Q: An exposed tryptophan stands out at the binding site on this target, mitochondrial succinate dehydrogenase assembly factor 2. How do mutations in a 70-residue minibinder affect its fit there?

The target sequence: MPENGPNPYIERPNEGITEKRARLLYQSRKRGMSENGLILSTFAAKYLSSFDKDQLVLYDKLINIPSNDWDLFYWATGVKETPSEFQNEIMELLKKHVKNEAKETRYRQPDLY

The starting binder: GPSPEEMERMMKRAISNYIENAESRDSLEFISSLFSRMMEHPRREGILSPEQVERLKKHMEELRKRREQQ

Structure prediction before any mutation:
Amino acid sequence: MPENGPNPYIERPNEGITEKRARLLYQSRKRGMSENGLILSTFAAKYLSSFDKDQLVLYDKLINIPSNDWDLFYWATGVKETPSEFQNEIMELLKKHVKNEAKETRYRQPDLY
Amino acid sequence: GPSPEEMERMMKRAISNYIENAESRDSLEFISSLFSRMMEHPRREGILSPEQVERLKKHMEELRKRREQQ
């Protein structure tokens, strides 16, 4: 797994698209914070299977370059301005995902309403 | 980066927008938990003062109570 922190993006040798997708899914599920981990794990479950190689690289950079996972959520919620290097389609999907999760929570499904 | 005052304003605005758009009690609880963690994260020291955090928590609780009465 890549190290956390503000390191330059370093492409992993011998990592094909299938391995990259699996690694990013794993990393998304291991982010450790209760609400943040749920957001990233559900985002990955929803979108990663449909991402092409360029989209996977953008996501890889988004979750592995920032030194603090909380910055992703400050940007996604609008508390901080998104840095220009992350102003891309993956960030827009994450913003939409966070808004949708915060607007309509499905945790009452066991009750079947 | 943003000043502590700008951070407080942006956080307050984000909290208001999210709480006003919530569609269920579960969503209000999720929002409260998320923003509380964002305010209390250890790396937040030096960005928001304890007084700013207290004001944001009070604002969030007041909005949550209003929404739960609707």
């Amino acid at each position: 797994m890549p190290e956390n922190g503000p390191n330059p993006y370093i492409e992993r040798p011998n990592e094909g698209i299938t391995e990259k997708r699996a690694r990013l899914l794993y990393q998304s599920r291991k982010r450790g914070m209760s609400e943040n981990g749920l957001i990233l794990s559900t985002f990955a479950a929803k979108y990663l299977s449909s991402f092409d190689k360029d989209q996977l690289v953008l996501y890889d950079k988004l979750i592995n370059i920032p030194s603090n996972d909380w910055d992703l959520f400050y940007w996604a919620t609008g508390v901080k301005e998104t840095p220009s290097e992350f102003q891309n389609e993956i960030m827009e999907l994450l913003k939409k995902h966070v808004k949708n999760e915060a607007k309509e929570t499905r945790y009452r499904q066991p009750d079947l309403y | 980066g943003p000043s502590p005052e700008e951070m407080e304003r942006m956080m307050k605005r984000a909290i208001s927008n999210y709480i006003e758009n919530a569609e269920s009690r579960d969503s209000l609880e999720f929002i409260s938990s998320l923003f509380s963690r964002m305010m209390e994260h250890p790396r937040r020291e030096g960005i928001l003062s304890p007084e700013q955090v207290e004001r944001l928590k009070k604002h969030m609780e007041e909005l949550r109570k209003r929404r739960e009465q609707q």

A: That tryptophan is the target's Trp70, which meets the binder's second helix, while the first helix lies against the target's Thr77 and Val79. All structures and outcomes here are computed, with none measured in a laboratory. Mutations are always in the binder, and the residues they contact are the target's.

Q: What does Y18W/P42A do?

A: Tyr18, in the first helix, rests against the target's Thr77, Val98 and Ala102; Pro42, in the second, has no stable partner. The variant outperforms the start in silico, and both mutations are kept. Trp18 trades Ala102 for Lys99 and hydrogen-bonds to the Thr77 backbone, while Ala42 grazes Tyr74. The indole's combination of a broad face and a hydrogen-bond donor may help, as may removing a helical proline.

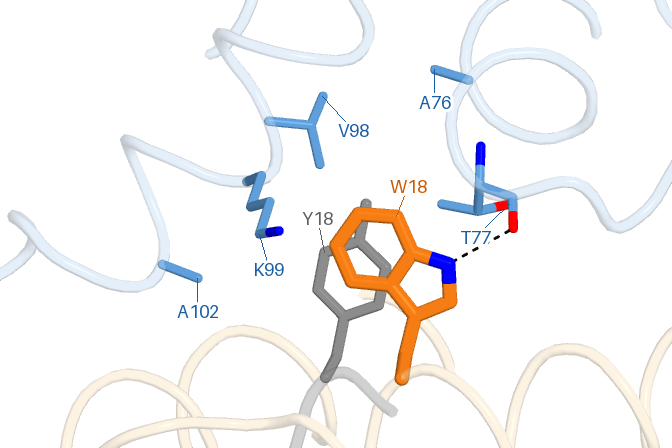
Y18W near Thr77, Val98 and Lys99, with the old side chain gray, the new one orange and target residues blue. Dashes in these pictures mark polar contacts in a single prediction; the text counts only contacts that most of the models share.

Q: And M38F/H41F?

A: Both sit in the second helix. Met38 nestles among the target's Trp70, Phe73, Tyr74 and Thr77; His41 touches Trp70 and hydrogen-bonds to Asn68 and Tyr74. The predicted loss is large, and the binder cannot be placed reliably. A rigid ring may not fit where flexible methionine does, and phenylalanine lacks histidine's polar atoms.

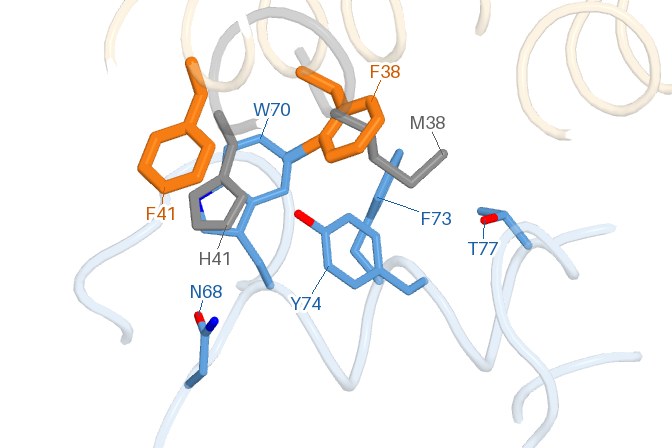
M38F/H41F with the target's Asn68, Trp70, Phe73 and Tyr74.

Q: What about F35L/A42V?

A: Phe35, in the second helix, covers the target's Thr77 and Val79, and Ala42 grazes Tyr74. The modelled interface deteriorates sharply. Leu35 finds no lasting contact, Val42 still only grazes Tyr74, and the binder's Met38 loses its backbone hydrogen bond to that tyrosine. Leucine may lack the necessary reach, though valine, a poor helix former, could contribute.

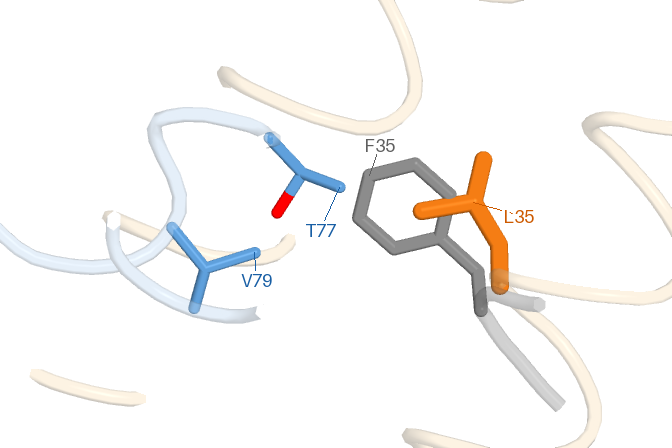
F35L beside the target's Thr77 and Val79.

Q: How does F30L/H41W fare?

A: Phe30, in the second helix, lies against the target's Ile39, Glu101 and Ala102, while His41 bonds to Asn68 and Tyr74. This variant underperforms badly in silico. Leu30 loses Ala102, and Trp41 leans on Asn68 and Trp70 without either hydrogen bond. Thinner packing and lost polar contacts are both plausible causes.

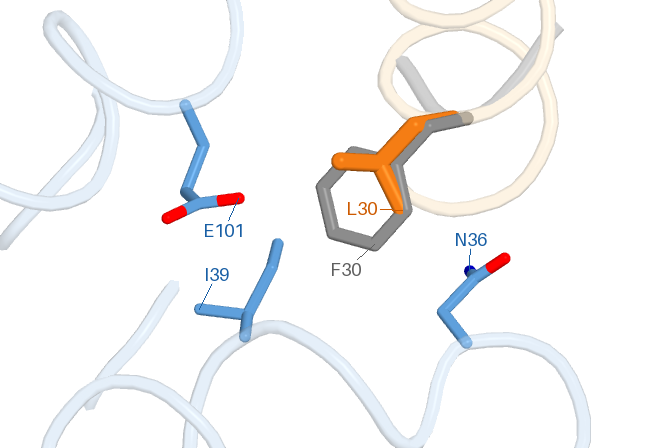
F30L near the target's Ile39 and Glu101, with the old binder laid onto the new pose.

Q: What happens with A14Y/D26I/F30Y?

A: Ala14, in the first helix, touches the target's Val79. Asp26, in the second, skims Ala102, Thr105 and Arg106, and Phe30 sits against Ile39, Glu101 and Ala102. The combination is predicted to be severely damaging. No trustworthy arrangement emerges, so crowding by either tyrosine is only a guess.

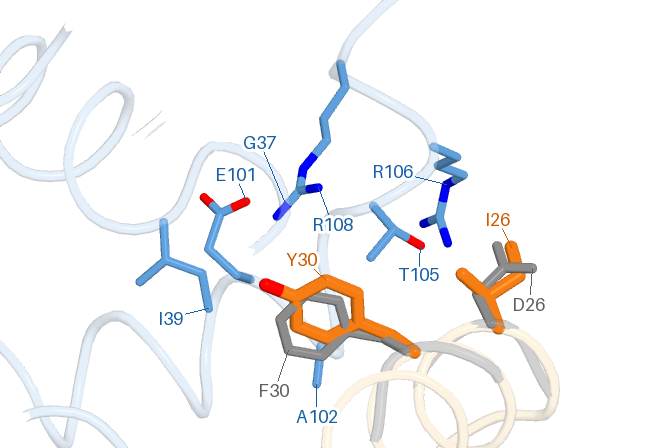
F30Y/D26I near the target's Ile39, Ala102 and Thr105, with the variant laid onto the earlier design's pose.

Q: And E23L/S27A/I31L?

A: Glu23, in a loop, forms a salt bridge with the target's Lys103. In the second helix, Ser27 hydrogen-bonds to the backbone of Ala102, which Ile31 also touches. The result is a predicted loss. Leu23 rests on Lys103, and Ala27 and Leu31 on Ala102, but the polar links are gone. Nonpolar contact apparently offers too little in exchange here.

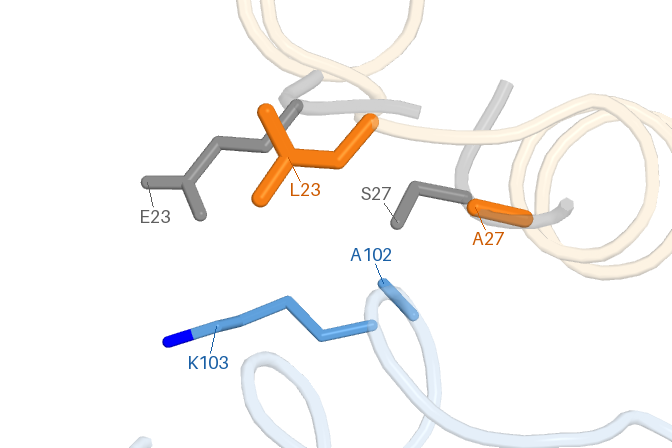
S27A/E23L beside the target's Ala102 and Lys103.

Q: What comes of M11L/E23R/F30L?

A: Met11, in the first helix, touches the target's Val79, Glu23 pairs with Lys103, and Phe30 occupies the patch around Ile39. The modelled interface deteriorates greatly. Leu11 retains Val79, but neither Arg23 nor Leu30 holds a partner. Arginine may be repelled by Lys103, and a second setback involving Leu30 suggests that the ring matters.

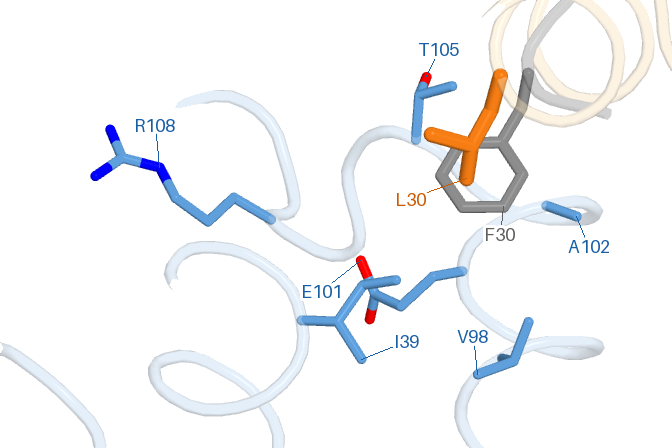
F30L with the target's Ile39, Val98, Glu101 and Ala102.

Q: How about R37A/R44Y?

A: Both arginines reach from the second helix to the target's Glu35: Arg37 bonds to its backbone and also touches Trp70, while Arg44 forms a salt bridge. The variant underperforms in silico. Ala37 keeps Trp70, Tyr44 has no regular contact, and the binder's Glu23 loses its bridge to Lys103. Lost charge pairing may be responsible, but neither mutation is isolated.

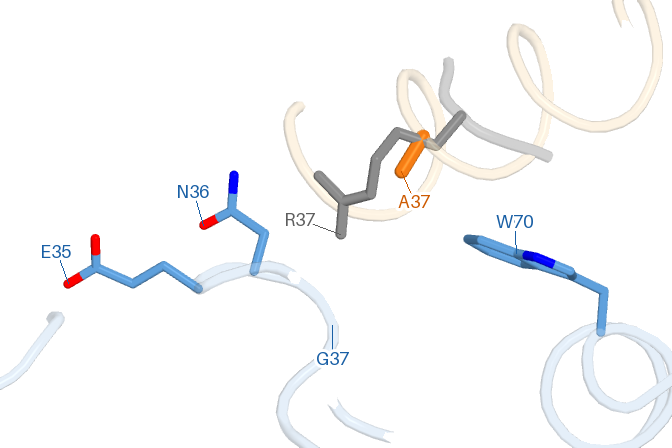
R37A near the target's Glu35 and Trp70.

Q: What does S27G/I47E do?

A: Ser27 bonds to the backbone of the target's Ala102, and Ile47, in a loop, has no stable partner. This brings a predicted gain and becomes the best design so far. Glu47 forms a salt bridge with Lys80, Gly27 only brushes the stretch from Glu101 to Glu104, and the binder's Trp18 picks up Ala102. The new charge pair is a likely contributor, although glycine may also let the helix settle differently.

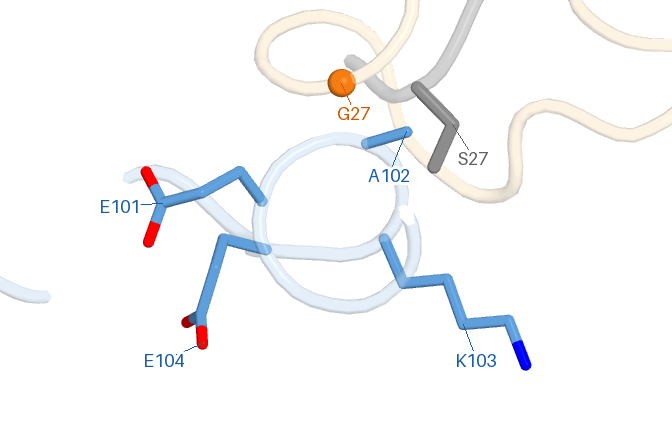
S27G beside the target's Glu101, Ala102, Lys103 and Glu104.

Q: And I31V/S49T/K57R?

A: In the best design so far, none of these holds a consistent target contact; Ser49 is in a loop and Lys57 in the third helix. The mutations are predicted to be tolerated, with no real change, and are not kept. Val31 touches Ala102, while Thr49 and Arg57 stay unengaged, as seems reasonable for conservative changes outside the core interface.

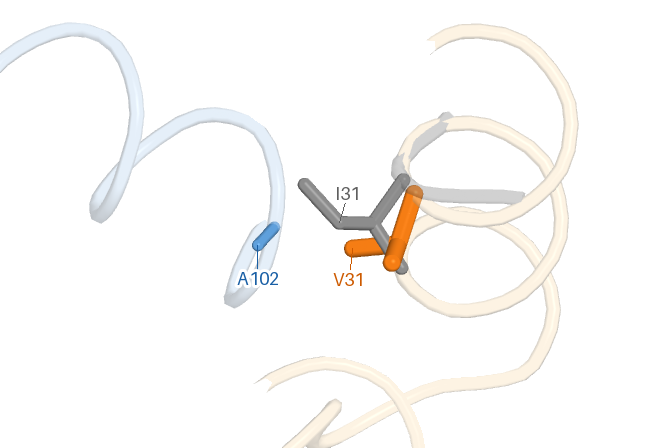
I31V next to the target's Ala102.

Q: What about A14V/F30G?

A: Ala14 meets the target's Val79, and Phe30 meets Ile39, Glu101 and Ala102. A large predicted loss follows. Val14 adds Thr77, but Gly30 merely skims Tyr107, and the binder's Trp18 loses its hydrogen bond. Removing the ring probably empties the hydrophobic patch, and valine may also displace its neighbours.

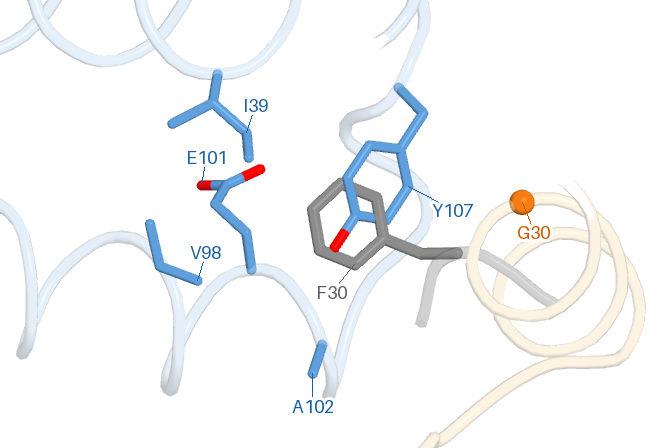
F30G with the target's Ile39, Ala102 and Tyr107.

Q: How does M10A/H41N/E51A fare?

A: Met10, in the first helix, touches the target's Lys80. His41 bonds to Asn68 and lies against Trp70 and Tyr74, while Glu51, in the third helix, has no partner. The modelled interface is essentially unchanged, so the variant is set aside. Asn41 keeps Trp70 and hydrogen-bonds to Tyr74, Ala10 grazes Val79, and Ala51 stays free. A compact polar residue seems able to stand in for histidine.

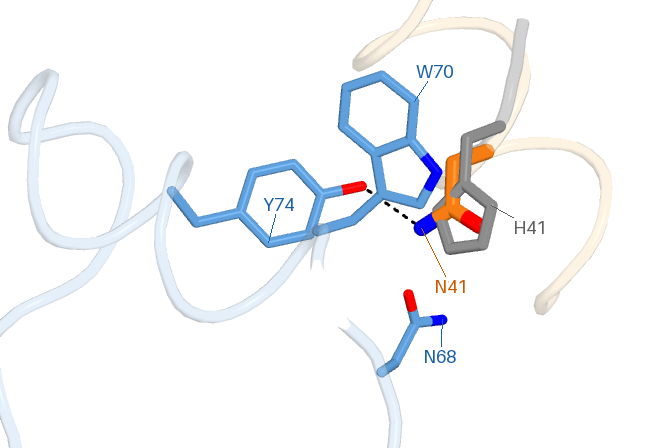
H41N among the target's Asn68, Trp70 and Tyr74.

Q: And A14Y/D26Q/F30Y?

A: Ala14 contacts the target's Val79, Asp26 now rests on Thr105, and Phe30 covers the Ile39 patch. The variant underperforms by a wide margin in silico, with no dependable placement. Both tyrosines recur from the earlier triple mutation, which casts suspicion on them more than on position 26.

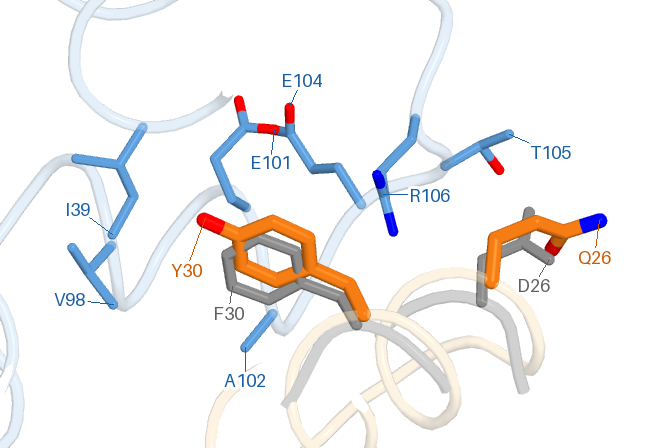
F30Y/D26Q near the target's Ile39, Ala102 and Thr105.

Q: What happens with F30Y/R37I/E47K?

A: Phe30 lies on the target's Ile39 patch, Arg37 touches Glu35 and Trp70, and Glu47 pairs with Lys80. These mutations are predicted to be highly damaging. Ile37 retains both partners, but Tyr30 loses Ile39, and Lys47 puts a positive charge beside Lys80. Repulsion probably compounds a poorer fit of the ring.

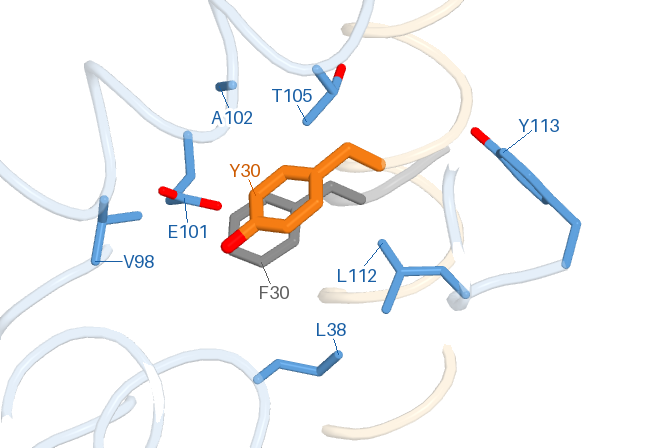
F30Y with the target's Val98, Glu101 and Ala102.

Q: How about A14S/F30Y?

A: Ala14 sits against the target's Val79, and Phe30 against Ile39, Glu101 and Ala102. The modelled interface deteriorates. All those contacts survive, and Ser14 even adds a hydrogen bond to the Thr77 backbone, so the contacts do not explain the result. Burying either hydroxyl may carry a cost.

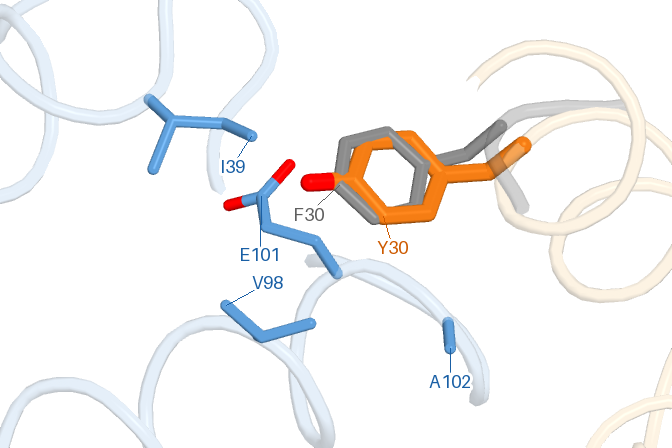
F30Y beside the target's Ile39, Val98, Glu101 and Ala102.

Q: What comes of D26W/M38W?

A: Asp26 touches the target's Thr105, and Met38 sits among Trp70, Phe73, Tyr74 and Thr77. The predicted loss is severe, leaving the binding geometry uncertain. As with phenylalanine, a ring at position 38 may overfill the cleft, though Trp26 could share the blame.

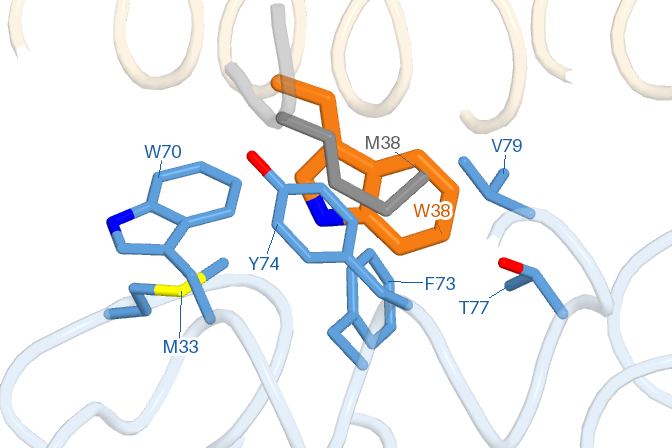
M38W among the target's Trp70, Phe73, Tyr74 and Thr77.

Q: And G1S/D26G/R37G?

A: Gly1 lies free at the binder's tip, Asp26 touches the target's Thr105, and Arg37 touches Glu35 and Trp70. The set is predicted to be advantageous and is carried forward. Ser1 stays free, and the glycines only brush Thr105 and Trp70. Elsewhere, the binder's Phe30 gains Val98, Leu34 gains Phe73, and Phe35 regains Thr77. Trimming the flanking side chains may let the hydrophobic face seat more closely.

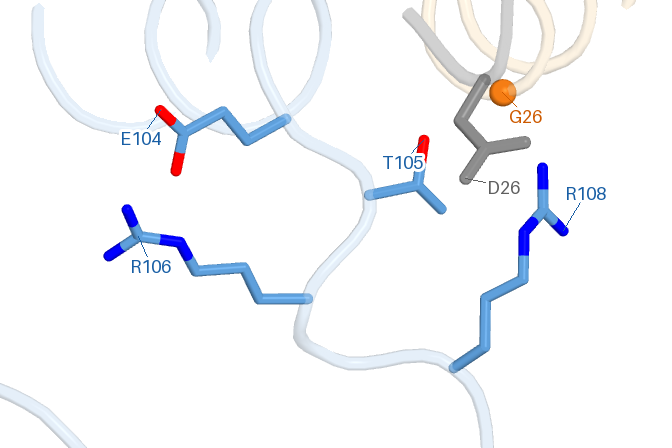
D26G near the target's Glu104, Thr105 and Arg106.

Q: What does I31W/H41Y do?

A: Ile31 now touches the target's Ala102, and His41 lies against Trp70 and Tyr74. The variant underperforms in silico. Trp31 adds Val98 and Tyr41 adds Asn68, but the binder's Trp18 loses Val98 and Ala102. The two tryptophans may compete for one surface, and a larger ring at position 41 may also fit poorly.

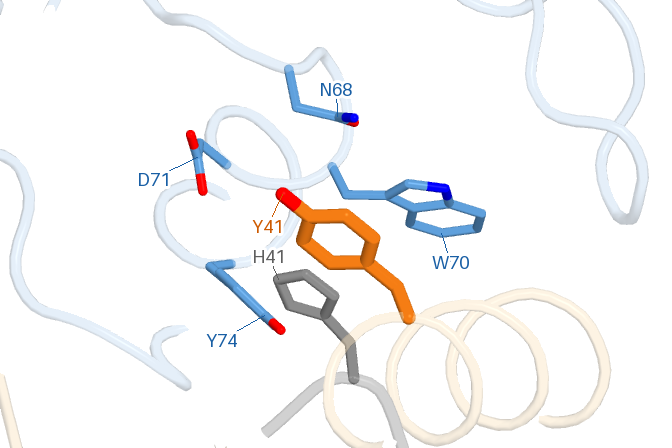
H41Y beside the target's Asn68, Trp70 and Tyr74.

Q: Which design is best overall?

A: The one carrying G1S/Y18W/D26G/S27G/R37G/P42A/I47E, which far outperforms the start in silico and has a confidently predicted interface.

Its sequence: SPSPEEMERMMKRAISNWIENAESRGGLEFISSLFSGMMEHARREGELSPEQVERLKKHMEELRKRREQQ

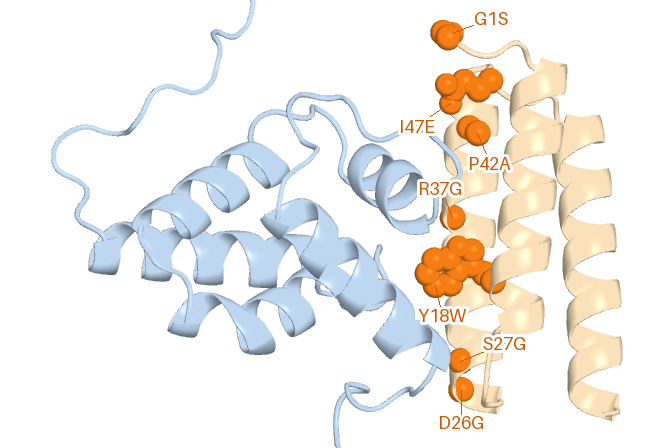
The final complex, with the target pale blue, the binder pale orange and side chains that differ from the start as orange spheres.

Q: So what does this target want from a binder?

A: The predictions favor a hydrophobic face on the second helix: Phe30 against the target's Ile39, Val98 and Ala102, Leu34 against Ile39 and Phe73, Phe35 over Thr77 and Val79, and flexible Met38 among Trp70, Phe73 and Tyr74. On the first helix, they favor small Ala14 beside Val79, and Trp18, which both packs and bonds to the Thr77 backbone. Around this core, they favor compact, polar histidine or asparagine at binder position 41, an acid at 47 facing Lys80, and minimal side chains at 26, 27, 37 and 42.

They disfavor shrinking or hydroxylating the binder's Phe30, shortening Phe35, placing large rings at 14, 31, 38 or 41, and putting a positive charge opposite the target's Lys80 or Lys103. Because every variant combines mutations, each of these preferences remains an inference.